Client: My target is a YlbF family regulator from Clostridiaceae, possibly just one domain of it. What is the binding site like?

Consultant: It is almost entirely helical, with hydrophobic side chains lying among charged and polar ones.

Client: Here is the target sequence: MSVQQTARALVRDIKSTKEFAELKRAKADIEKYKDLKEEIERFQRKQMEIFSGNRSKRESERLAAQLDQEFKSFSRNPQVNRFIRAGKNFNNMMSKLYKEINNQLDSELK

And here is my starting design, a 74-residue minibinder: EEEEEDEEEVAELEKLEKVMFKVAEEGPGKSTFLAFFYLFLADVLIKSDNPELVLIYLRYAAELEEYIAEKKKR

Predicted complex (target, then binder):
Amino acid sequence: MSVQQTARALVRDIKSTKEFAELKRAKADIEKYKDLKEEIERFQRKQMEIFSGNRSKRESERLAAQLDQEFKSFSRNPQVNRFIRAGKNFNNMMSKLYKEINNQLDSELK
Amino acid sequence: EEEEEDEEEVAELEKLEKVMFKVAEEGPGKSTFLAFFYLFLADVLIKSDNPELVLIYLRYAAELEEYIAEKKKR
């Protein structure tokens, strides 16, 4: 039994959680509406462009604040809101899992 | 092949890490924006079975939560 085999089993378990299933359903629900799918993809590209571009910190923060205002309106859509909550819940689960792994590694190193 | 796709996904995650740190310093309105950032990272995992990407995501999720918790104090 290798660490890589165990890691693949962990990925399968993560993808079997209720948190992951809800994330997939929320994304699929958005994809039923081409306009929503396109807006999410456009919003994601704008986010990446703001922080990946060759811009000053001040300009990036200004553009991010502008995008945050647009996000508030966008997030009122029920499908988008569901997607955001699903992502947050999934991230909380992932963070707790990482902390559990670190706790077990720390106990072995001590 | 799969190795080329993995390298591109890792590069994408590195770009997201930069965005994560820049976004995570803000208050409650930025927390909503940050939740959308979490969704973007989760979307990568939906498309991939690569254990290395999952482990990277696990690390980023924990670092982000700690960073947010530290910022909440001040």

Consultant: The binder has three helices. Helix 1 lies against target M48 and F51, helix 2 runs from target F71 across to F20, and helix 3 meets target V11, M94 and Y98. All structures and binding effects here come from prediction rather than measurement. Each mutant changes the binder and is compared with the template, the best design so far.

Client: What does G29A+D43F do?

Consultant: It is predicted to be harmful, and the binder has no reliable placement. D43, in helix 2, forms a salt bridge with target K27 that phenylalanine cannot make. Loop residue G29 has no lasting contact, but alanine could restrict the turn, so either mutation may be responsible.

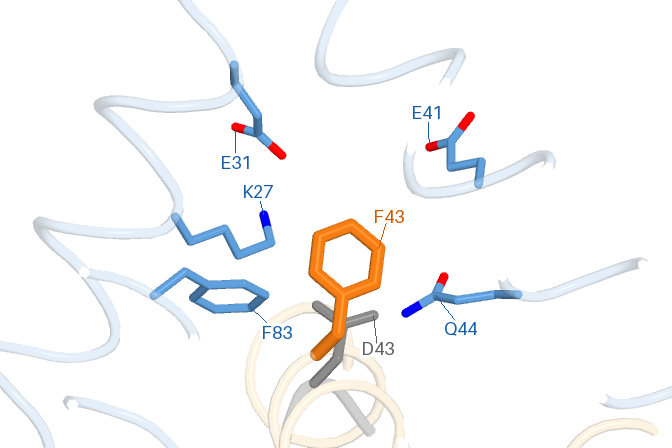
D43F near target K27 and Q44, with the old side chain gray, the new one orange and target residues blue. Each close-up shows one of several predicted models, with close polar atoms joined by dashes; the text follows the consensus of the predictions, so the two can differ.

Client: What about K30S+L58G?

Consultant: The modelled interface improves, making this the template. In helix 3, L58 rests on target M94, L97 and Y98, whereas glycine only grazes that patch. Loop position 30 stays marginal near target D68. However, binder E26 gains a hydrogen bond to target S60, and binder P28 reaches target D68. Removing bulk may let the binder settle differently.

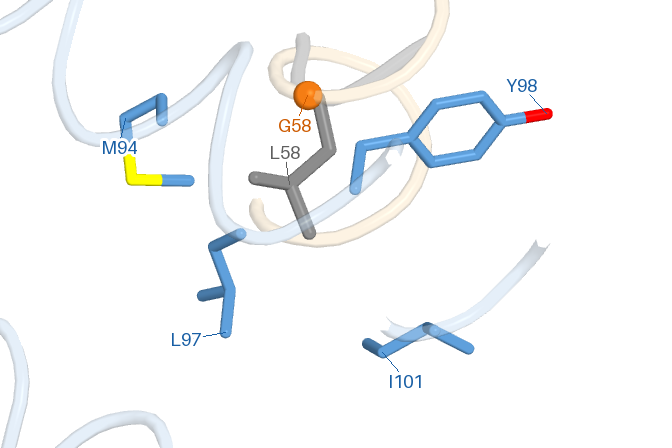
L58G beside target M94, L97 and Y98.

Client: And L39E+R59E?

Consultant: This pair is predicted to be harmful, leaving the binding geometry uncertain. L39 in helix 2 contacts target F83 and G87, while R59 in helix 3 lies on target Y98. Burying a carboxylate beside F83 would plausibly be costly, though the charge reversal at 59 could contribute.

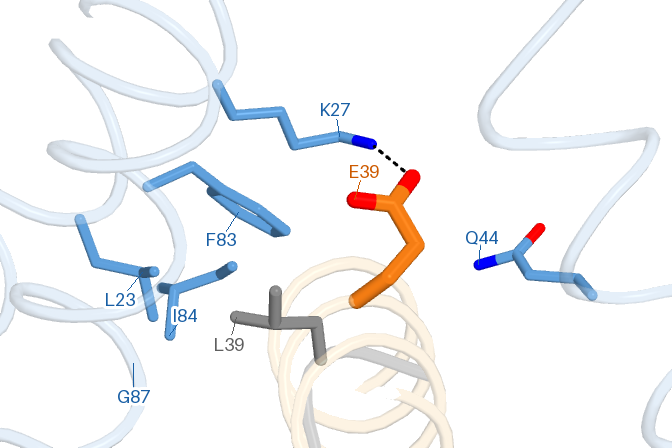
L39E with target F83, I84 and G87.

Client: How does V19Q+S31P+P51A fare?

Consultant: The modelled interface deteriorates, and no dependable arrangement emerges. In the template, V19 in helix 1 sits against target M48, F51 and S52, and P51 in helix 3 against target A7, R8 and V11. S31 only brushes target K88, but proline could alter the start of helix 2. These effects cannot be separated.

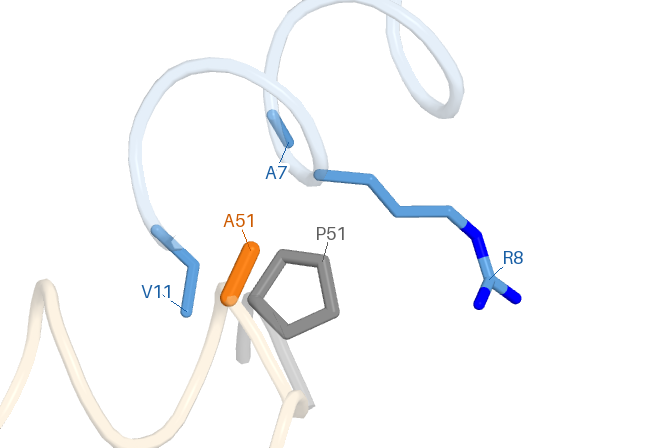
P51A facing target A7, R8 and V11.

Client: What happens with D43K+G58Y?

Consultant: It is predicted to be very harmful, with no trustworthy docking position. Lysine replaces the salt-bridge partner of target K27 with a like charge. Tyrosine adds a large ring where glycine skims target M94, S95 and Y98. Repulsion and crowding are both plausible.

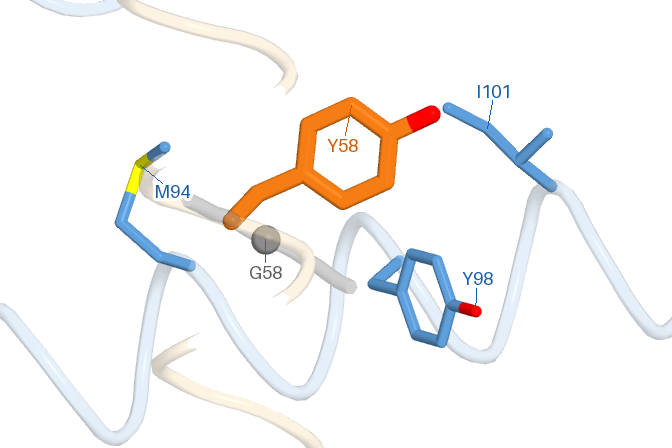
G58Y near target M94, Y98 and I101.

Client: What does K22R+R59K+A61V give?

Consultant: The combination is predicted to be helpful and becomes the template. In helix 1, K22 hydrogen-bonds to the backbone of target F51. Arginine's branched head keeps that bond and also reaches the backbone of target G53 and R55, as well as S60. In helix 3, K59 stays on target Y98, and position 61 shifts from target S95 to N91. The arginine network is an appealing explanation, but it is not isolated.

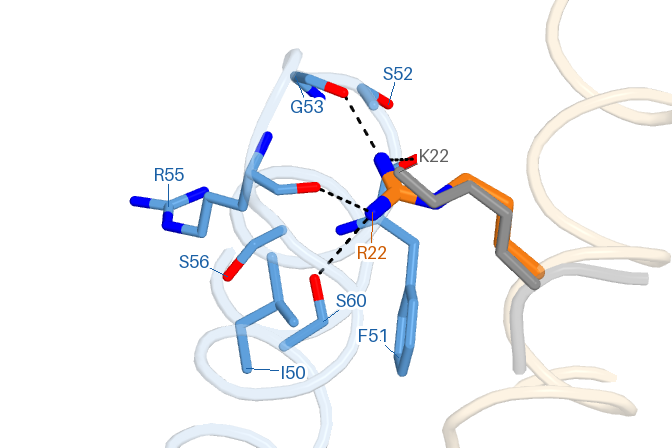
K22R with target F51, G53, R55 and S60.

Client: How about F33H+S48L?

Consultant: Here the modelled interface deteriorates. F33 in helix 2 nestles among target F43, Q47, F51, A64, L67 and D68. Histidine adds a hydrogen bond to the backbone of target A64 but loses F43 and F51, suggesting that this pocket prefers a nonpolar ring. Loop position 48 keeps its backbone bond to target K15.

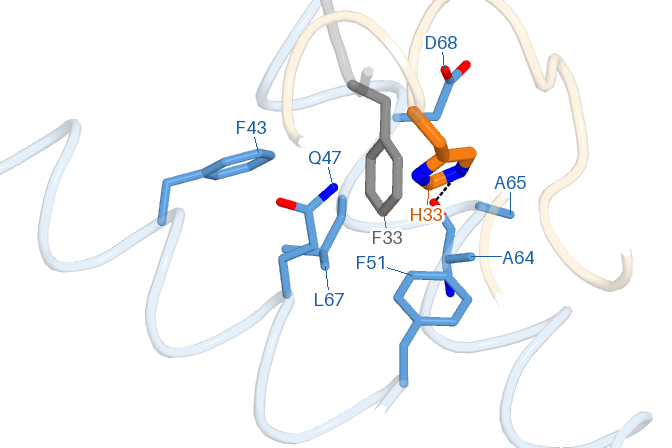
F33H among target F43, F51, A64 and L67.

Client: And F40Y+L45K?

Consultant: These helix 2 mutations are predicted to be harmful together. Tyrosine contacts target Q44 just as phenylalanine does. Lysine, however, loses both L45's contact with target F90 and its backbone bond to target K15. A charge probably suits that aromatic neighbour poorly.

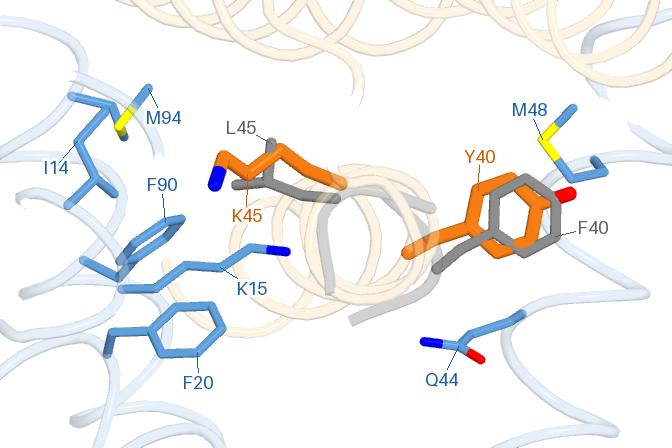
F40Y and L45K with target K15, Q44 and F90.

Client: What comes of R22K+L45F?

Consultant: It is predicted to be harmless, with no real gain, so the template stays. Lysine still touches target F51 but lacks arginine's hydrogen bonds. F45 gives up the backbone bond to target K15 while spreading across target I14, F90 and M94. Extra hydrophobic contact may offset the lost polar bonds.

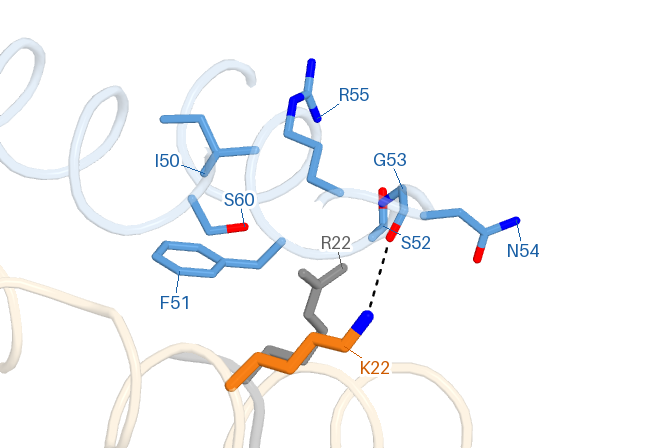
R22K near target F51, G53, R55 and S60.

Client: What about F40Y+V61E+E66Q?

Consultant: The modelled interface deteriorates sharply. Y40 has only a faint contact with target Q44. In helix 3, E61 adds a hydrogen bond to target N91, and Q66 loses a weak contact with target K99. Binder P51 also leaves target V11. These modest shifts do not explain so large a drop.

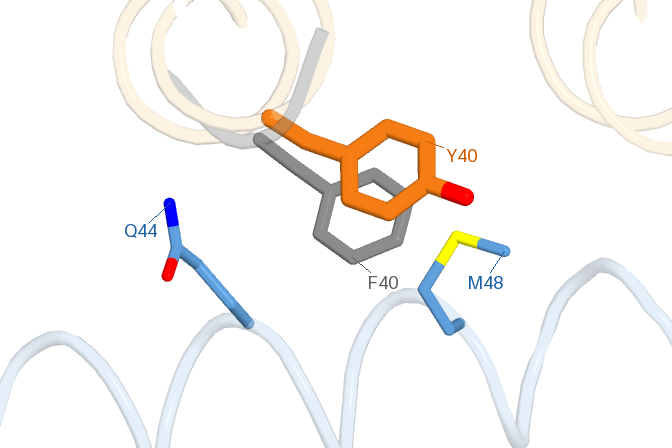
F40Y beside target Q44 and M48.

Client: How does F36L+F40Q turn out?

Consultant: This helix 2 pair is predicted to be helpful, and it is the new template. F36 contacts target I40, F43, F74 and V80, whereas leucine sits among target F43, Q44, Q47 and F71. Q40 keeps target Q44, hydrogen-bonds to its backbone and reaches M48. Binder T32 also gains target F71 and K72, so shedding the rings may seat the helix better.

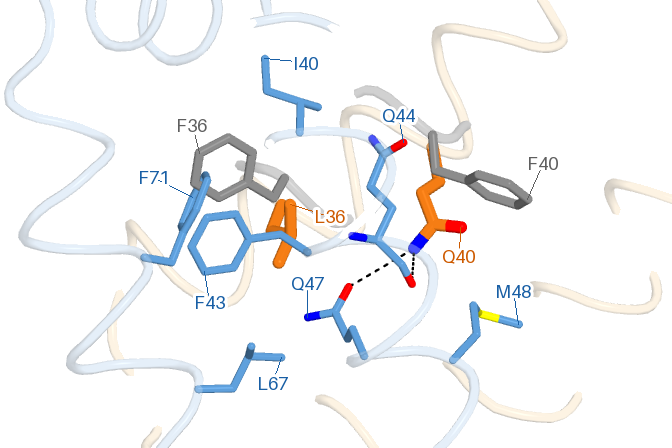
F36L and F40Q with target F43, Q44, Q47, M48 and F71.

Client: And E25I+E26N+S30T?

Consultant: The prediction is that it is harmful. In helix 1, I25 loses the salt bridge to target K57, and N26 loses the hydrogen bond to target S60. T30 keeps serine's bond to target D68 and adds contact with K72. The polar losses seem to outweigh that addition, as might be expected when acids are removed beside a lysine.

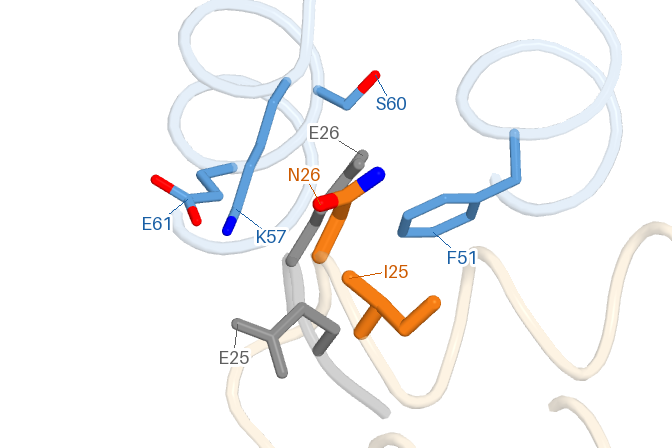
E26N and E25I near target F51, K57 and S60.

Client: What does L39M+L45V+V54A do?

Consultant: The modelled interface improves, and all three mutations pass into the template. Flexible M39 keeps target F83 and extends to I40. V45 holds target F90 without the backbone bond to K15, while in helix 3, A54 has a lighter touch on target V11 than valine. Methionine's reach may help, but the contacts do not fully account for the gain.

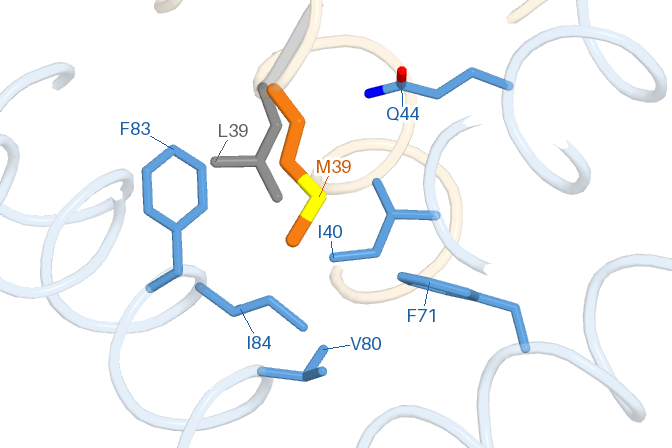
L39M with target I40, F83 and I84.

Client: What happens with V19Q+T32A?

Consultant: The pair is predicted to be very harmful. Q19 keeps target M48 and hydrogen-bonds to S52 but loses valine's contact with F51. In helix 2, A32 keeps target F71 and loses K72. Binder R22 also drops its bond to the backbone of target R55. Looser packing around F51 may be part of the cost.

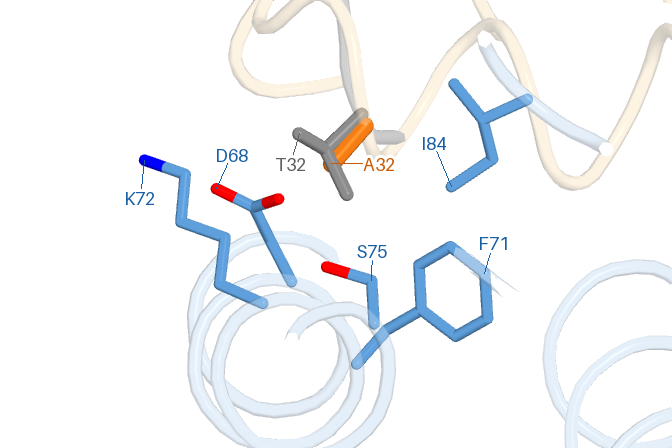
T32A next to target F71 and K72.

Client: How about E26M+Y38F?

Consultant: The modelled interface deteriorates greatly. Methionine lies on target F51, K57, S60 and E61 but cannot make glutamate's hydrogen bond to S60. Binder R22 loses its bonds to target R55 and S60 too. In helix 2, F38 retains little of tyrosine's contact with target N91. Both sites may need the polar group that is removed.

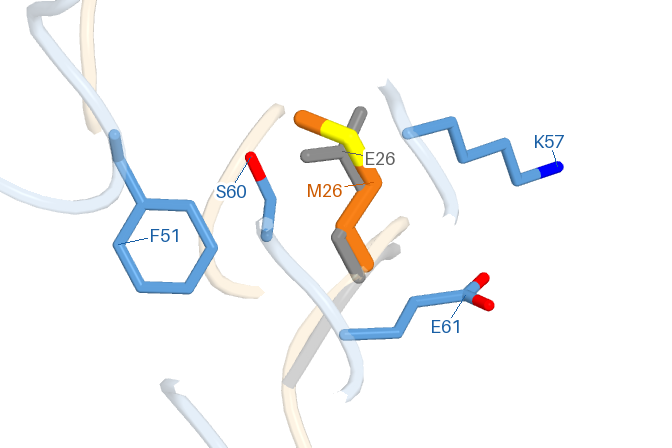
E26M among target F51, K57, S60 and E61.

Client: And T32F+Y38N?

Consultant: This mutant is predicted to be harmful. F32 trades target F71 and K72 for F43, F74, S75 and I84, while binder L36 loses its packing against target Q44, Q47 and F71. The new ring may be displacing its neighbour. The shorter N38 also scarcely reaches target N91.

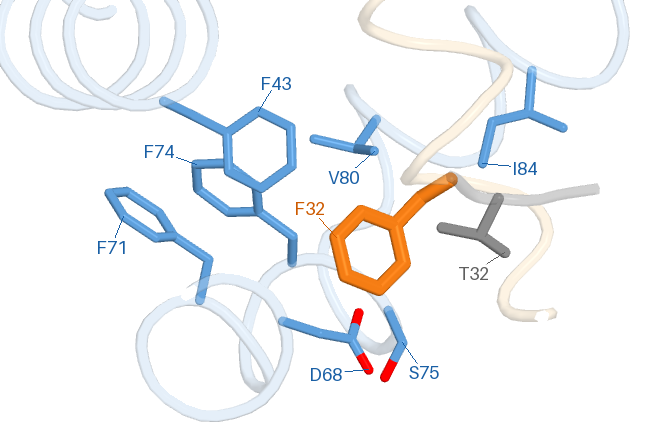
T32F with target F43, F71, F74, S75 and I84.

Client: What does L36A+I46M give?

Consultant: With these helix 2 mutations, the modelled interface deteriorates. Alanine keeps target F43 but loses Q44, Q47 and F71. M46 retains isoleucine's contacts with target F20 and L23 and adds K24 and K27, which apparently cannot make up for an underfilled pocket at 36.

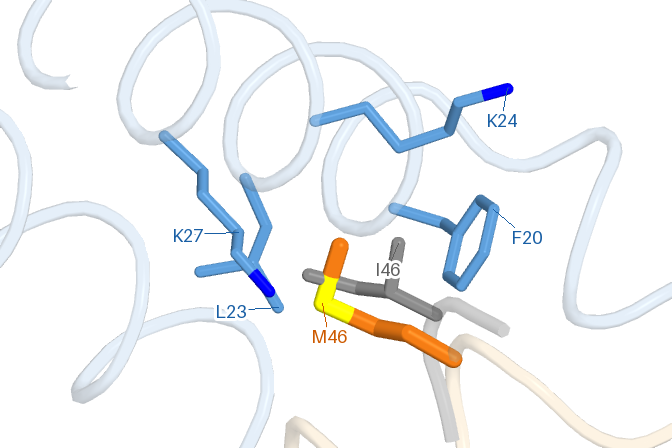
I46M beside target F20, L23, K24 and K27.

Client: What about V19Q+T32A+A42Q?

Consultant: It is predicted to be harmless, about level with the template, which stays. Q19 contacts only target M48, and A32 keeps target F71 and K72. In helix 2, A42 hardly meets target L23, whereas glutamine rests against it and hydrogen-bonds to target N91. Since V19Q+T32A alone is predicted to be very harmful, A42Q compensates in this background. Its effect on the template by itself is unknown.

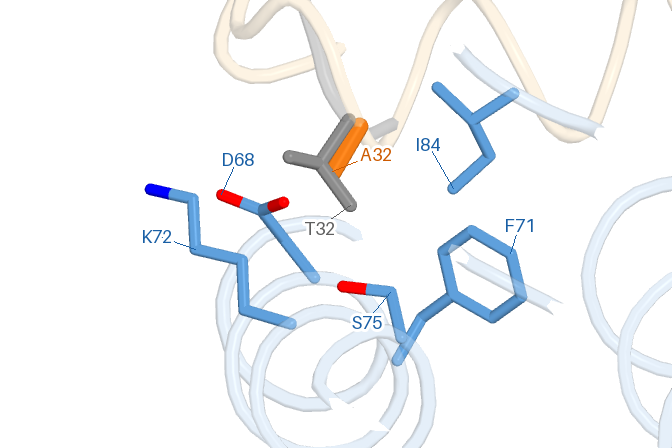
T32A near target D68, F71 and K72.

Client: Which design is best overall?

Consultant: The template that emerges from L39M+L45V+V54A, which also carries K30S+L58G, K22R+R59K+A61V and F36L+F40Q. Its modelled interface is far better than the starting one and is predicted with confidence.

Its sequence is: EEEEEDEEEVAELEKLEKVMFRVAEEGPGSSTFLALFYMQLADVVIKSDNPELALIYGKYVAELEEYIAEKKKR

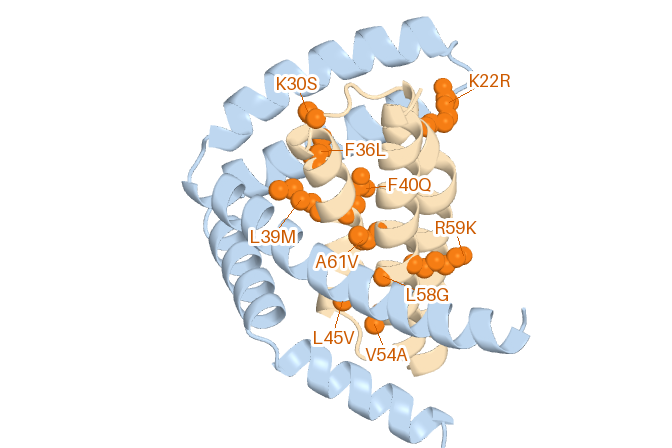
The whole final complex, with the target pale blue, the binder pale orange and side chains that differ from the start as orange spheres.

Client: So what does this target want from a binder?

Consultant: The predictions favor a hydrophobic centre with well-fitted side chains, although combined mutations leave most individual preferences as inferences. On the binder, that means V19 against target M48 and F51, F33 against target F51 and L67, leucine at 36 against target F43 and F71, and methionine at 39 against target I40 and F83. Nonpolar residues at 45 and 46 cover target F90, F20 and L23, while small residues suit 32 and 58.

Around that centre, they favor polar partners: binder E25 for target K57, E26 for target S60, Q40 for target Q44, D43 for target K27 and Y38 for target N91. Arginine at 22 reaches the backbone around target G53, though lysine is tolerated alongside L45F.

The predictions argue against charges at 39 or 45, removing the acids at 25, 26 or 43, large rings at 32 or 58, and shrinking 36 to alanine. An added contact or hydrogen bond is a poor bargain when it costs the packing and polar pairs already in place.